# Editing a nanobody against the heme-degrading monooxygenase HmoA

The surface this nanobody covers on HmoA, from Actinomycetes, is a helical stretch rich in charged side chains, together with the strand that follows it. Every structure and binding outcome here is computed, with no measured affinity behind it.

Target sequence: MSARIVFLIRVPAERTDDFLTAYEKIRYEVAGGVPGHLKDQVCQSATDPEQWLITSEWANLDAFLAWEAGEEHRELVKPMRECITEARSLRFHIRQETSSPS

Starting nanobody: QVKLEESGGGSVQAGGSLRLSCAASGHTFSIYAMGWFRQVPGKEREGVARIISSSGVTWYADSVRDRFTISQDNAKNTVYLQMNSLKLEDTAIYYCTLEAWTEGGSWTALEVWGQGTQVTVSS

In silico complex, binder last:
Amino acid sequence: MSARIVFLIRVPAERTDDFLTAYEKIRYEVAGGVPGHLKDQVCQSATDPEQWLITSEWANLDAFLAWEAGEEHRELVKPMRECITEARSLRFHIRQETSSPS
Amino acid sequence: QVKLEESGGGSVQAGGSLRLSCAASGHTFSIYAMGWFRQVPGKEREGVARIISSSGVTWYADSVRDRFTISQDNAKNTVYLQMNSLKLEDTAIYYCTLEAWTEGGSWTALEVWGQGTQVTVSS
């Protein structure tokens, strides 16, 4: 059962460029080599510029949990974690999905 | 101020076992993960094992998989490393690590390293 991870975070306005630079390294490393990763998005709140959301989709929750525990994850995400001041990780099973027709 | 107290190191013959302990203490903090690194003199440190506090999910380096077991006691902010079937190449200084969030008014990422404990495996 595919999974959605939601990482709800705050980034001080003065750290925005550092945060995005750190995430640039993360996004391509993960997309290029982590088993079970499907896609991710970095979203900034439309009304609070310090509120951010990183969401990712995985083939299953266990694939994400294994990646999260790994040493490669630790090293890769460390610069990003130093840019954020609040964090909450939420984990979901995707029960239903709808896409607009093309 | 957060500190780590390691114990359980020492000398053992190849094939033997040791159990390392590491307790985190200090000012207000919330543990994200704890783990162990090791360093052979003259070489770079390498990750050994890691545990995510909330899920209990573990990671091991390939060189120690199936021989070492990391576990946690969240009530005591303590992590353990059970090291079985020890080999000469396991001889190193073992460092406990803590990844945490600290401070109540503004959360700040925190990484703390222990002082290291010597593990020596002899034939």

Residues are numbered sequentially along each chain, not by an antibody scheme. Edits are always in the binder, and each new design is compared with the working design, the best so far.

## S55D

S55, in CDR2, has no steady contact with the target. What does an acid do here?

The design is predicted to bind more tightly and becomes the working design. D55 forms a salt bridge with target R91, a likely source of the gain. Binder Y32 also gains a hydrogen bond to target S89 and binder R45 pairs with target E71, while binder R50 loses its hydrogen bonds to the target backbone.

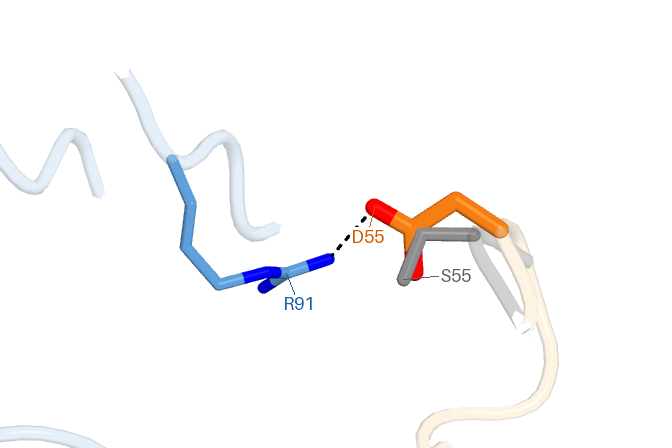
S55D beside target R91, with the old binder laid onto the new pose (old side chain gray, new orange, target residues blue). Only one of the repeated predictions is pictured each time, with dashes for its possible hydrogen bonds; the text counts only contacts that most of the models share.

## T102S/W107F/T108R/A109F

In CDR3, W107 rests on target T85 and A109 on target R81, while T102 and T108 lack steady contacts. How does this reworked loop compare?

It ranks higher, and all four edits are kept. S102 stays free, F107 only grazes target T85, and R108 brushes target E82. F109 lies against target R81, where a ring may cover more of the arginine than a methyl can, though no edit can be credited alone.

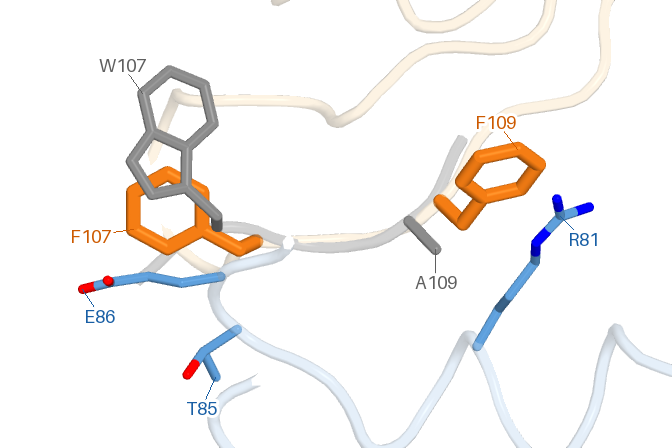
W107F and A109F with target R81, T85 and E86.

## Y32R/R50L/D55Q/T97H

Y32, in CDR1, hydrogen-bonds to target E68 and S89. R50 pairs with target E68, D55 with target R91, and T97 hydrogen-bonds to target R74. What follows from replacing all four?

Predicted affinity is far lower, and the edits are dropped. No reliable pose emerges, so new contacts cannot be read. Removing several polar anchors together is a plausible cause.

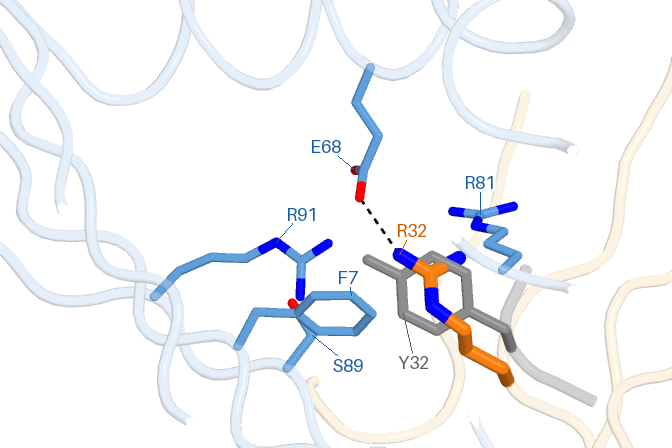
Y32R with target F7, E68, R81, S89 and R91.

## F109Y/E111D

F109 lies on target R81, and E111 forms salt bridges with target R74 and K78. Do an added hydroxyl and a shorter acid matter?

The modelled interaction gets stronger, and this becomes the working design. Y109 hydrogen-bonds to target R81 and extends its packing to K78 and E82. D111 keeps the salt bridges and settles against target K78. Binder W101 also gains a hydrogen bond to the backbone of target R81. Together, the edits seem to fit CDR3 more closely to the helix.

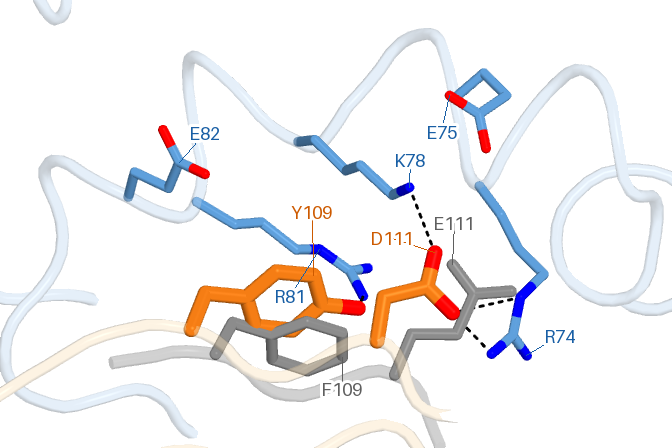
E111D and F109Y with target R74, E75, K78, R81 and E82.

## Y32F/R50H/T58S/W59F

Y32 touches target F7 and hydrogen-bonds to E68 and S89, and R50 pairs with target E68. T58 grazes target L65, while W59 covers target L65, A66 and A69. Are related side chains interchangeable here?

This design scores far below the working design and is set aside. Much of the packing survives, but F32 has no hydroxyl for hydrogen bonding and H50 makes no salt bridge. Target E68 loses these polar partners, which probably explains much of the drop.

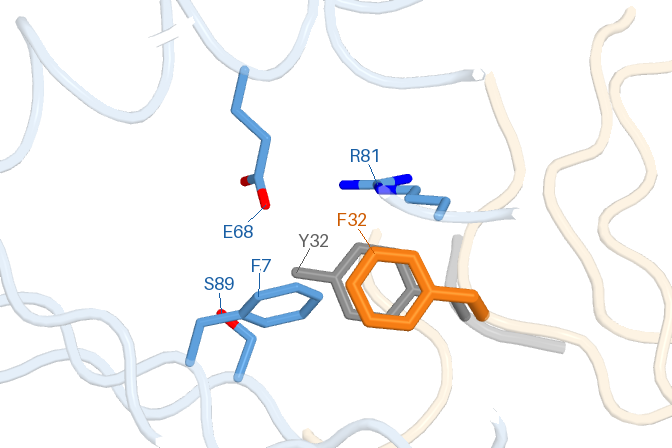
Y32F with target F7, E68, R81 and S89.

## Y32R/I52L/F107L/Y109K

Y32 bonds to target E68 and S89, I52 leans on target R91, F107 now rests on target T85, and Y109 spans target K78, R81 and E82. How do two basic residues and two leucines fare instead?

The variant is predicted to bind much more weakly and is discarded. Its pose is too uncertain to interpret. Putting positive charge near the target's arginines and lysine may be costly, as may losing the rings.

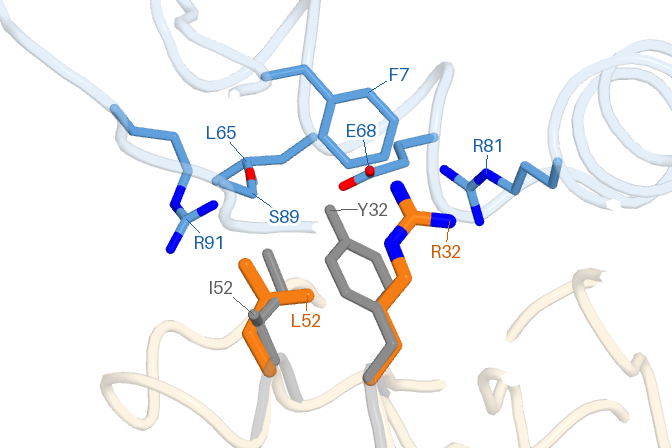
Y32R and I52L, laid onto the earlier design's pose, with target F7, L65, E68, R81, S89 and R91.

## D55S

D55 pairs with target R91. With CDR3 now altered, what does a return to serine do?

The design ranks lower, so D55 stays. S55 finds no steady partner and the pose shifts, parting binder Y32 from target S89 and breaking the bridge from binder R45 to target E71. This mirrors the first design and suggests that the acid helps set the orientation of the whole nanobody.

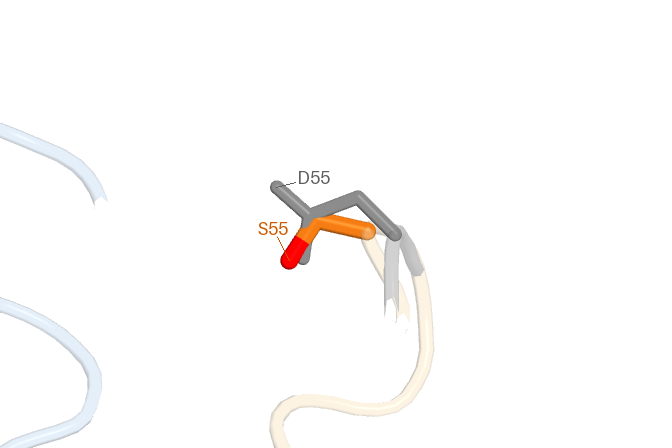
D55S with the old binder laid onto the new pose and no target residue close enough to draw.

## R50P/D55S

R50 lies over target E68 and A69 and forms a salt bridge with E68, while D55 pairs with target R91. What happens when both charges go?

The modelled interaction gets much weaker, and neither edit is kept. P50 touches only target A69, S55 has no steady contact, and binder Y32 loses its hydrogen bonds. Since D55S alone costs less, the proline appears to add damage, perhaps by removing the charge pair and straining the backbone.

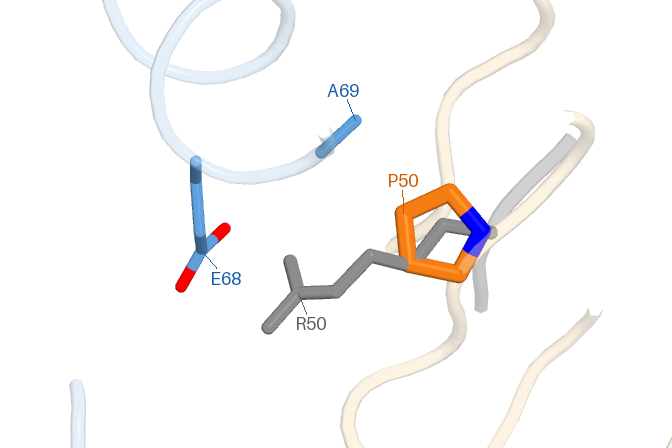
R50P with target E68 and A69.

## I52G/Y109A

I52 leans on target R91, and Y109 lies across target K78, R81 and E82, hydrogen-bonding to R81. What is the effect of trimming both?

Predicted affinity is lower, and the working design stands. G52 loses steady contact. A109 still meets target R81 and E82, but lacks the hydrogen bond and the reach to K78. Binder Y32 loses its hydrogen bonds too, so the smaller side chains may loosen the fit more widely.

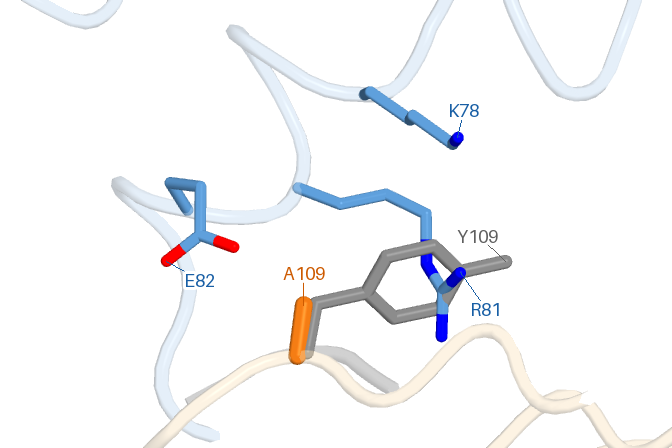
Y109A with target K78, R81 and E82.

## Y109F/D111G

Y109 hydrogen-bonds to target R81, and D111 bridges target R74 and K78. How does the design fare with phenylalanine and glycine?

It ranks far lower and is not carried forward. F109 packs against target R81 alone, and G111 hardly reaches target R74. An earlier working design had F109 alongside an acid at binder position 111, so the lost salt bridges are the likelier main cost.

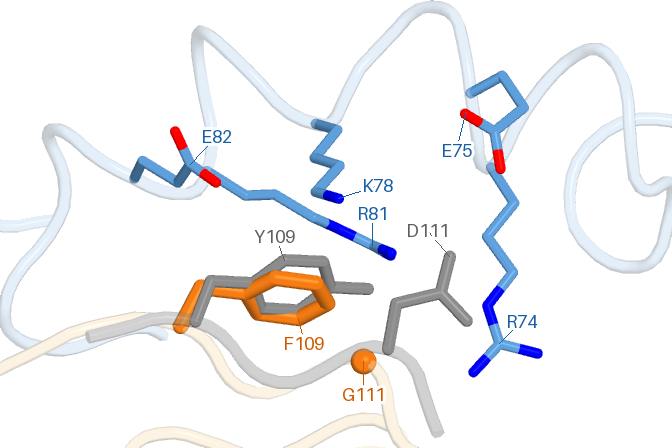
Y109F and D111G with target R74, E75, K78, R81 and E82.

## I52N/W101V

I52 contacts target R91. W101 sits against target R81, I84 and A87 and hydrogen-bonds to the backbone of R81 and I84. Can asparagine and valine stand in?

The result is predicted to bind far more weakly, and both edits are dropped. N52 still touches target R91, but V101 makes no steady contact, and binder E99 and Y109 lose their polar links to target R81. Valine has neither the indole's breadth nor its NH donor, a likely contributor.

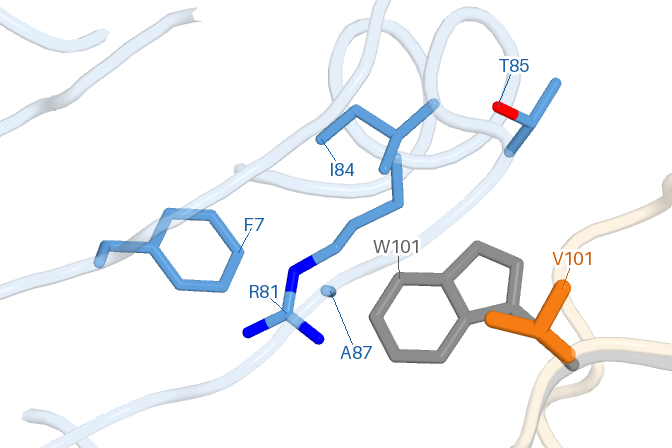
W101V with target F7, R81, I84, T85 and A87.

## Y32H/W101G/F107L/V112L

Y32 bonds to target E68 and S89, W101 nestles by target R81, I84 and A87, F107 rests on target T85, and V112 skims target R74. Where does this combination land?

It scores below the working design, which is retained. H32 makes only glancing contacts and G101 no steady ones, whereas the leucines contact much what their predecessors did. The first two edits are thus the likelier causes. The contacts do not explain why this costs less than the design containing W101V.

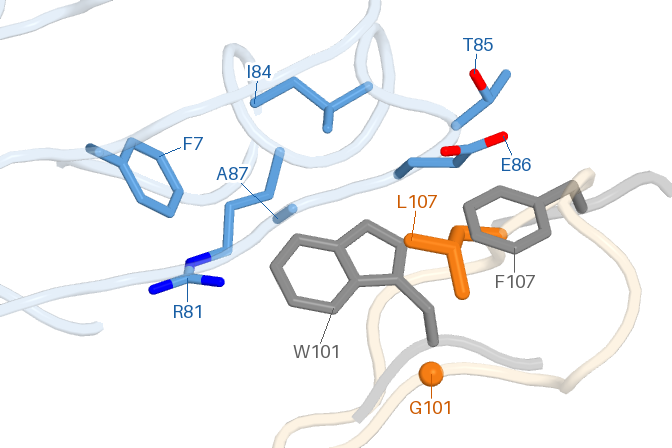
F107L and W101G with target F7, R81, I84, T85, E86 and A87.

## D55L/L98G

D55 pairs with target R91, and the backbone of L98 hydrogen-bonds to target R74. What do leucine and glycine bring?

Predicted affinity is much lower, so the edits are left behind. L55 rests on target L65 instead, and the pose shifts, as it does with serine there. G98 scarcely touches target R74. Glycine's flexibility may unsettle CDR3, adding to the loss of the salt bridge.

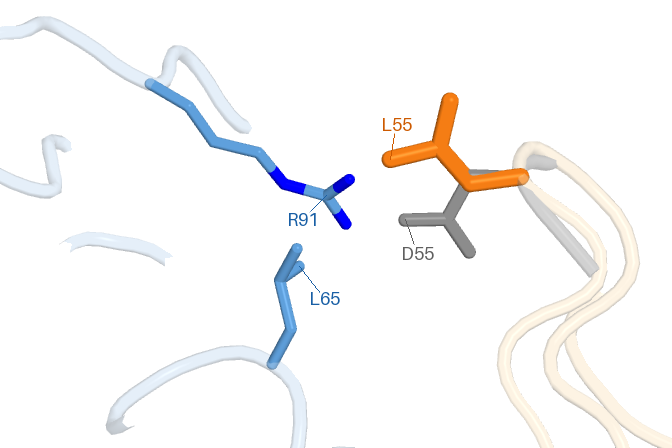
D55L with target L65 and R91, the old binder laid onto the new pose.

## T97N/L98R/Y109E/D111F

T97 and the backbone of L98 hydrogen-bond to target R74. Y109 covers target K78, R81 and E82, and D111 bridges target R74 and K78. What if the acid and the ring trade places amid these edits?

The modelled interaction gets far weaker, and the working design is unchanged. N97 keeps a hydrogen bond, but R98 and E109 have no steady partners. F111 lies against target R74 and K78 without balancing their charge. An acid apparently needs the right placement, even on this basic patch.

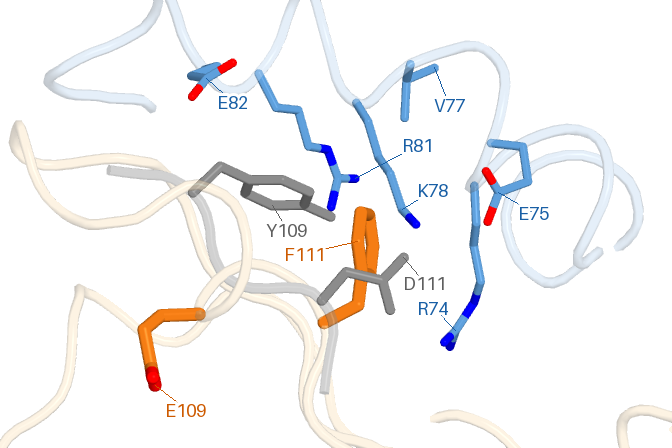
D111F and Y109E with target R74, E75, V77, K78, R81 and E82.

## Y32R/S54A

Y32 packs against target F7, E68 and S89, bonding to the last two, while S54 just brushes target R91. How do arginine and alanine compare?

The design ranks lower and is not adopted. Neither new residue makes steady contact. The tyrosine has far more to lose, so it probably accounts for the decline. The steeper falls in earlier designs with Y32R likely owe something to their other edits.

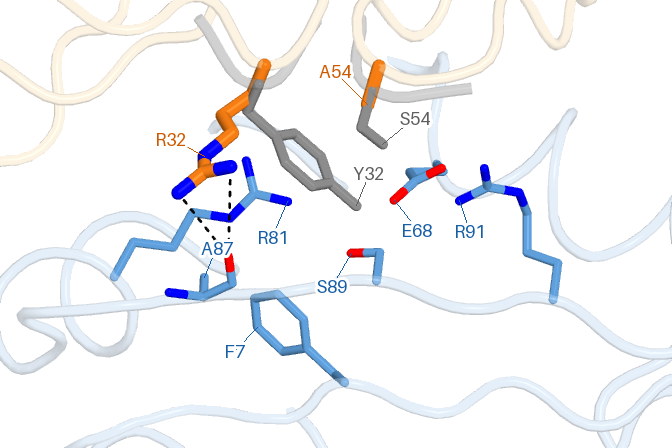
Y32R and S54A with target F7, E68, R81, A87, S89 and R91.

## W59M

W59, in CDR2, covers target L65, A66 and A69. What does a flexible hydrophobic side chain do here?

This variant is predicted to bind more weakly, so W59 stays. M59 reaches target L65 and A69 but misses A66. A broad ring seems to cover this shallow nonpolar patch better than a slim chain.

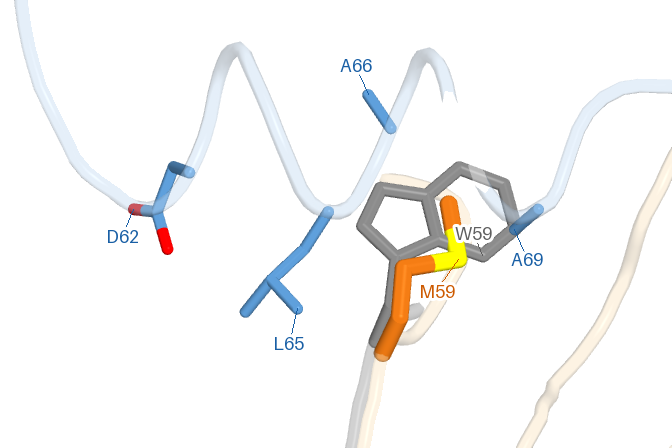
W59M with target D62, L65, A66 and A69.

## What this target wants from a binder

The best design overall is the one produced by F109Y/E111D, which differs from the start by S55D/T102S/W107F/T108R/A109Y/E111D. It ranks far above the starting nanobody, with a confidently predicted interface.

Final sequence: QVKLEESGGGSVQAGGSLRLSCAASGHTFSIYAMGWFRQVPGKEREGVARIISSDGVTWYADSVRDRFTISQDNAKNTVYLQMNSLKLEDTAIYYCTLEAWSEGGSFRYLDVWGQGTQVTVSS

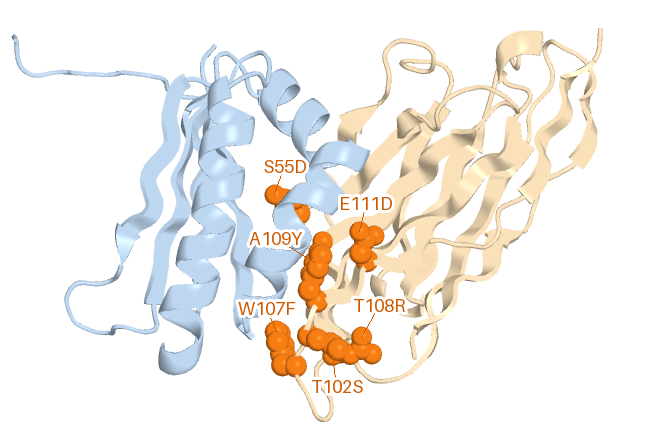
The final complex, with the target pale blue, the binder pale orange and side chains that differ from the start as orange spheres.

The predictions favor well-placed charge pairs: binder D55 with target R91, an acid at binder position 111 with target R74 and K78, and binder R50 with target E68. Binder E99, never edited, also pairs with target R74 and R81.

They also favor aromatic side chains that both pack and hydrogen-bond: binder Y32 at target E68 and S89, W101 at target R81 and I84, and Y109 at target R81. Binder W59 supplies broad cover for target L65, A66 and A69. Only positions 55 and 59 are tested by single edits, so the other preferences are less certain.

The modelled results argue against neutralizing the paired charges, shrinking these aromatics, or replacing the tyrosines with charged residues.